Interviewer: The target is the sulfur carrier protein ThiS from Thermaceae.

Target sequence: MVWLNGEPRPLEGKTLKEVLEEMGVELKGVAVLLNEEAFLGLEVPDRPLRDGDVVEVVALMQGG

Starting minibinder sequence: SPEMERRRMKRIFKKLGERQARQHAADAQAAGIDDAEEIVRRGETVLEAFVSFLRENQGIADEFIEAVVKGSAKGMDEFVEEAARQ

The predicted pose of the binder on its target:
Amino acid sequence: MVWLNGEPRPLEGKTLKEVLEEMGVELKGVAVLLNEEAFLGLEVPDRPLRDGDVVEVVALMQGG
Amino acid sequence: SPEMERRRMKRIFKKLGERQARQHAADAQAAGIDDAEEIVRRGETVLEAFVSFLRENQGIADEFIEAVVKGSAKGMDEFVEEAARQ
Repeated sequence: MVWLNGEPRPLEGKTLKEVLEEMGVELKGVAVLLNEEAFLGLEVPDRPLRDGDVVEVVALMQGG
Repeated sequence: SPEMERRRMKRIFKKLGERQARQHAADAQAAGIDDAEEIVRRGETVLEAFVSFLRENQGIADEFIEAVVKGSAKGMDEFVEEAARQ
């Protein structure tokens, strides 16, 4: 299982860009924490997610 | 809790700042700049542009912008320390 915002999800094999698209978020509007390393959504690594990965997605827009 | 969420967000934004500094240093070196003091000086302008992007496009609260700035400063300090050992 991959942990996404504290919840287990069967996301192994998907890239972060694919996961963000499935969540309906724009890459330019988010930051992502993958295993304690932060990225802008446009700059997330391409590697497929694997069992035990911890992902946190944060919106960059704060009550706009 | 709301307080735990604020701490989580501050941590994430600080890590973004750290990454921004590393990215700037890497970009400057790829461009052929080998003077650490010059890279640090240019980093102030690059950080200001990044902060302006976060504020203008994303409406990020000041306390999280402060976290980004602190993270960037930490990342630049680490770069300077590494450069001094080489």

Designer: Every structure and binding effect here is computed, not measured.

Interviewer: The first step combines M9K, F50L and I60T in the binder. What do the old residues touch?

Designer: M9 is in helix 1, F50 in helix 2 and I60 in a loop, but the starting design has no reliable placement on the target, so their contacts are unknown. The variant scores below the start. It has no clear placement either, and no single mutation can be blamed.

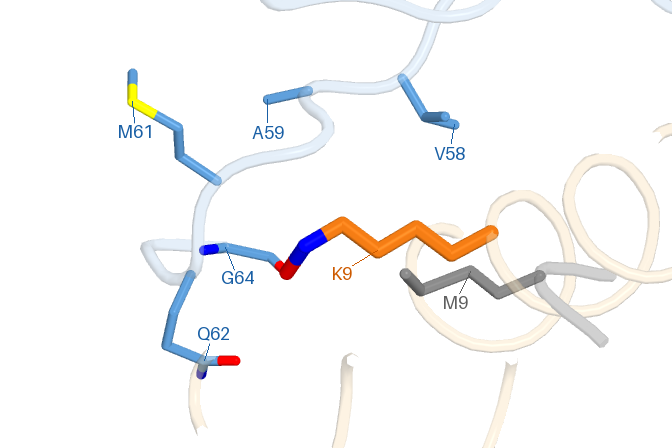
M9K near target V58, A59 and M61, with the old side chain gray, the new one orange and target residues blue. These views use one predicted model apiece and draw its polar contacts as dashes; a bond that most other predictions lack is treated as absent in the text.

Interviewer: What about Q58R, in helix 2?

Designer: It adds a positive charge where no contacts can be assigned. Predicted affinity hardly moves and the pose stays uncertain, so the start remains the current lead.

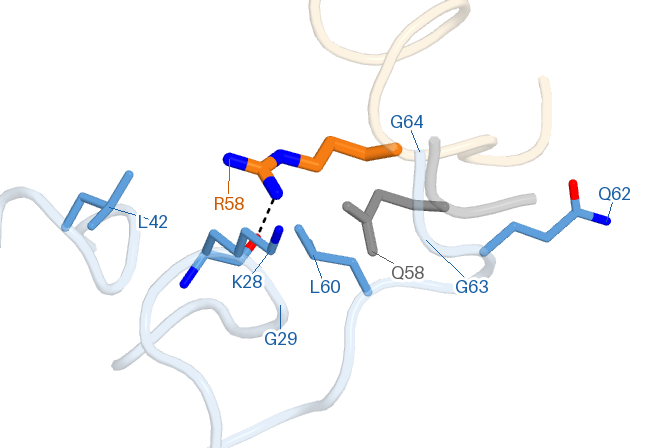
Q58R with target K28, G29, L60 and Q62.

Interviewer: And V69A, in helix 3?

Designer: This trims a hydrophobic side chain with no known target partner. It is predicted to be tolerated, but it leaves the pose unresolved and is not kept.

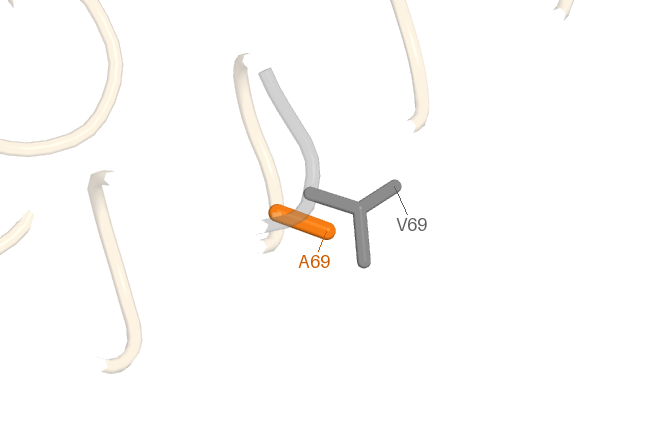
V69A, with no target residue close enough to draw.

Interviewer: Suppose R11L, R19L and Q58V come together.

Designer: Two helix 1 arginines and the helix 2 glutamine, all without defined contacts, become hydrophobic. Predicted affinity falls, and there is no dependable structure to explain why.

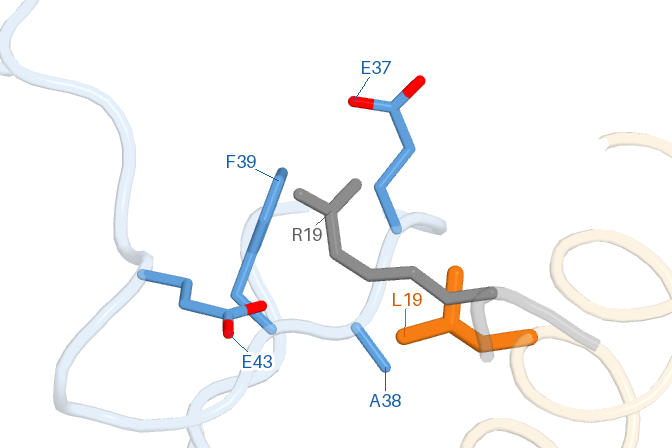
R19L beside target E37, A38, F39 and E43.

Interviewer: How does R19M do alone?

Designer: The arginine, its partners still unknown, gives way to a long, uncharged side chain. That is predicted to be damaging. The placement remains unsettled, so contacts offer no reason.

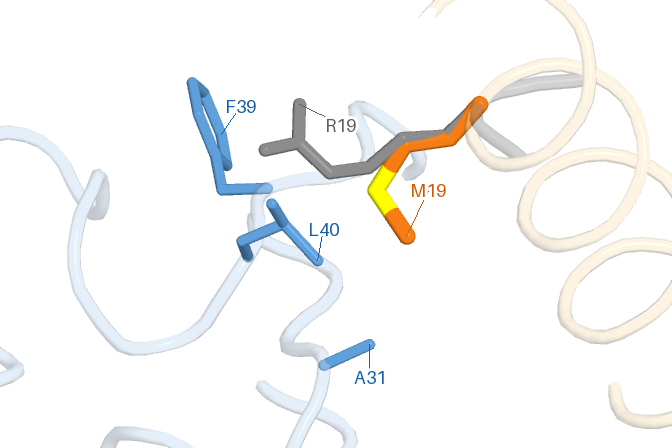
R19M with target A31, F39 and L40, the two designs superimposed.

Interviewer: What happens with R11K?

Designer: Lysine keeps the charge of R11, whose contacts are also undefined. The variant scores about level with the start, again without a clear pose, and arginine stays.

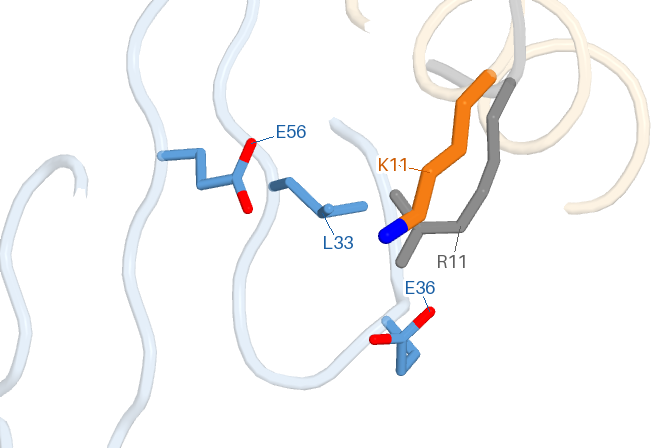
R11K near target L33, E36 and E56.

Interviewer: And R19T?

Designer: The same unplaced R19 becomes short, branched and polar. Predicted affinity rises sharply, and this becomes the current lead. The binder now has a well-defined pose, with T19 resting against target E37 and F39 and hydrogen bonding to the backbone of target A38. A small side chain with a hydroxyl probably lets helix 1 lie close to this strand while satisfying a backbone polar group, a combination that arginine, methionine and leucine lack.

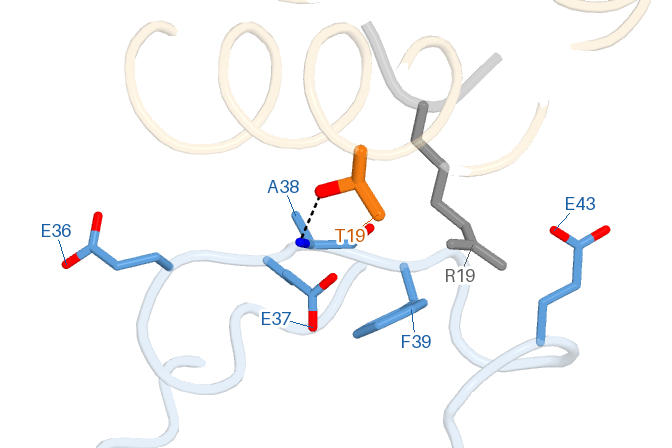
R19T alongside target E37, A38 and F39.

Interviewer: From that lead, what does T19I do?

Designer: It replaces the threonine touching target E37, A38 and F39 with another branched residue. The variant scores far below the current lead and can no longer be placed reliably. Isoleucine is larger and has no hydroxyl, which suggests that branching alone is not enough.

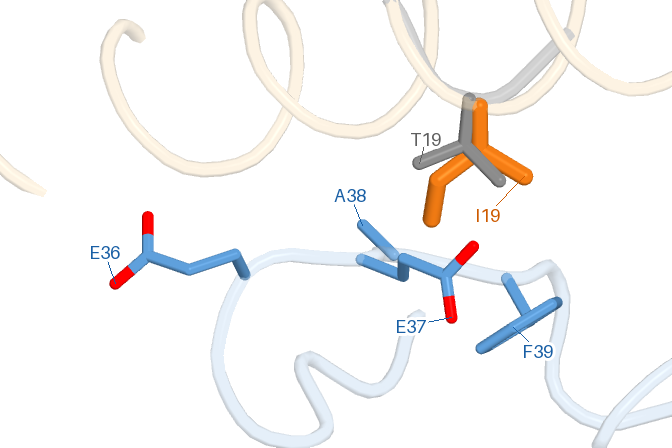
T19I with target E36 through F39, the two designs superimposed.

Interviewer: The next step joins I12F, K15A and N57D. Where do they sit?

Designer: In helix 1, I12 lies against target L33 and V58, while K15 touches target L33 and forms a salt bridge with target E36. N57, in helix 2, has no consistent partner. The set is predicted to be severely damaging, and the defined pose is lost. Phenylalanine may crowd the strands, or the missing salt bridge may matter; this step cannot separate the causes.

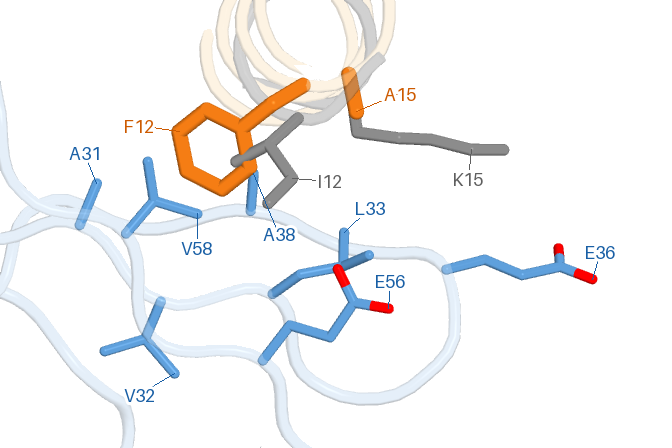
I12F and K15A with target L33, E36 and V58.

Interviewer: What about Q58K?

Designer: In the current lead, the backbone of Q58 hydrogen bonds to that of target Q62. Predicted affinity is essentially unchanged, so glutamine stays. The lysine only grazes target L60 and M61, which suggests that the earlier bond contributes little.

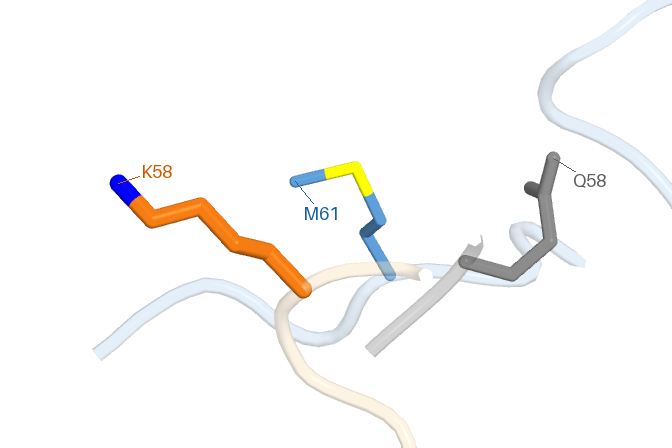
Q58K near target M61, the two designs superimposed.

Interviewer: How do Q20K, F50L and N57D fare together?

Designer: Q20, in helix 1, and N57 make no steady contact, and F50 just brushes target L40. The trio scores above the current lead, and all three are carried forward. K20 forms a salt bridge with target E43, D57 forms one with target K28, and L50 settles against target L40. Elsewhere, binder M9, F53 and L54 gain packing against target V58, K28 and L60, respectively.

Matched charges and a better-fitting leucine may seat both helices more closely, though no mutation can take the credit alone. F50L and N57D each appeared in a losing set earlier, so a group's result is a poor verdict on its members.

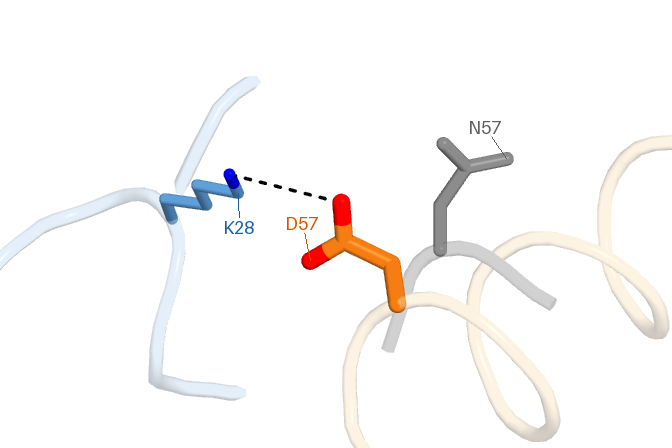
N57D and target K28.

Interviewer: What does K15A do by itself?

Designer: It removes the lysine that leans on target L33 and pairs with target E36. The change is predicted to be tolerated, with no gain, and is not kept. Alanine makes only glancing contact with target L33, E36 and A38, so the salt bridge seems dispensable. With N57D now in the current lead, I12F becomes the likeliest cause of the earlier large drop, although it is never tested alone.

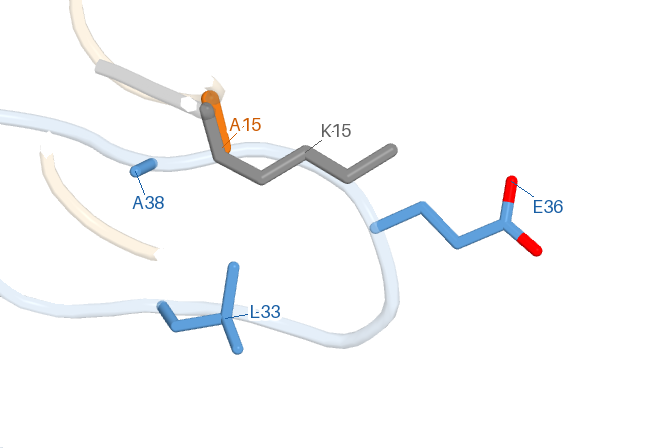
K15A beside target L33, E36 and A38.

Interviewer: And L16Q, in helix 1?

Designer: L16 nestles against target A38, F39 and L40. With glutamine, predicted affinity falls steeply and no reliable pose remains. The likely reason is that this patch needs a hydrophobic partner, since burying an amide is costly without hydrogen bonds to compensate.

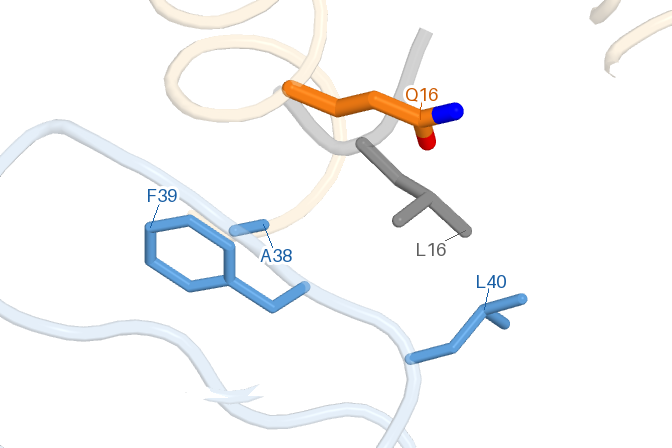
L16Q with target A38, F39 and L40, the two designs superimposed.

Interviewer: What about F13M, in the same helix?

Designer: F13 rests on target L60, in a loop. Methionine is predicted to be advantageous and joins the current lead. It touches the same leucine, so the contacts do not explain the gain. Perhaps a flexible chain fits there more easily than a rigid ring.

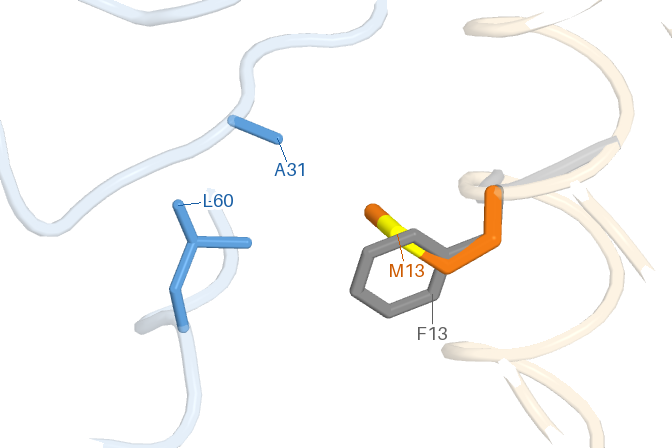
F13M near target A31 and L60.

Interviewer: Now take M13V, L16F and Q58S together.

Designer: M13 and Q58 both lie against target L60 at this point, and L16 covers target A38, F39 and L40. The variant scores far below the current lead. V13 touches target V58 and L60, F16 adds target A31 and L33 to the leucine's partners, and S58 hydrogen bonds to the backbone of target K28. Binder K20 also reaches target A38.

However, binder R8 and T19 lose their hydrogen bonds to the backbones of target V57 and A38, and binder R11 loses its salt bridge with target E56. The bulkier ring may shift helix 1 off these polar anchors, but any of the three mutations could contribute.

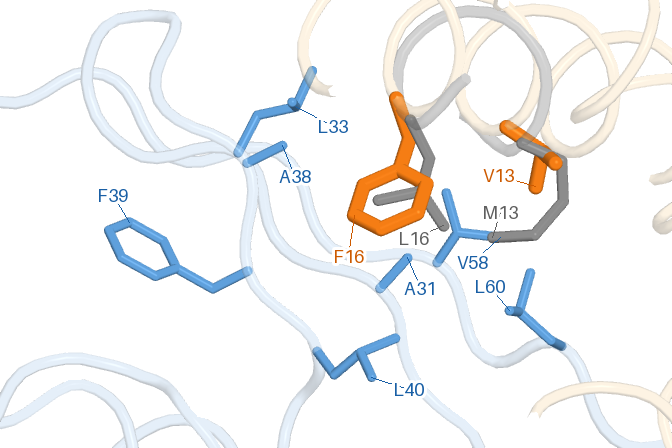
L16F and M13V with target L33, A38, F39, L40, V58 and L60, the two designs superimposed.

Interviewer: What does T19R do in this background?

Designer: T19 sits against target E37, A38 and F39 and bonds to the A38 backbone. Arginine is predicted to be highly damaging. It still touches target E37 and F39, but both the packing and the hydrogen bond with A38 are gone. As with the other variants here, that points to a need for a small hydrogen-bonding side chain.

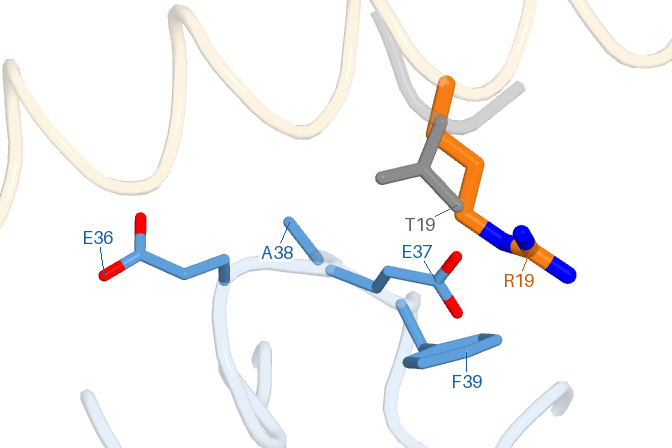
T19R alongside target E36, E37, A38 and F39.

Interviewer: Which design ranks highest overall?

Designer: The one carrying F13M, R19T, Q20K, F50L and N57D. It scores far above the start, and its interface is predicted with confidence.

Its sequence: SPEMERRRMKRIMKKLGETKARQHAADAQAAGIDDAEEIVRRGETVLEALVSFLREDQGIADEFIEAVVKGSAKGMDEFVEEAARQ

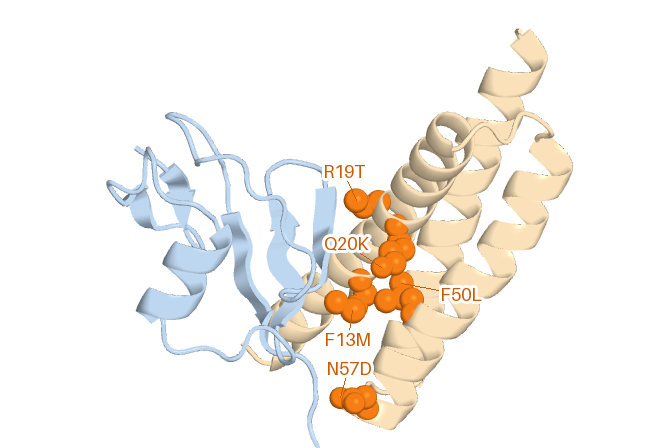
The whole final complex, with the target pale blue, the binder pale orange and side chains that differ from the start as orange spheres.

Interviewer: So what does this target want from a binder?

Designer: The predictions favor a helix lying along the target's strands, with threonine at binder position 19 bonding to the backbone of target A38, and leucine at 16 covering target A38 through L40. Moderately sized hydrophobic residues extend that surface: binder I12 on target L33 and V58, M9 on target V58, and methionine rather than phenylalanine at 13 on target L60. Binder L50 and F53 cover target L40, while binder L54, Q58 and I60 gather around target L60.

Around this core, the favored design matches charges. Binder R8 and R11 pair with target E56, K20 with target E43, and D57 with target K28, while the pairing of K15 with target E36 appears optional.

The predictions disfavor long or purely hydrophobic side chains at binder position 19 and a polar amide at 16. Aromatic rings at 12 and 16 are suspect too, though that evidence comes only from combined mutations, as does the warning against gaining packing at the expense of helix 1's hydrogen bonds to the target backbone.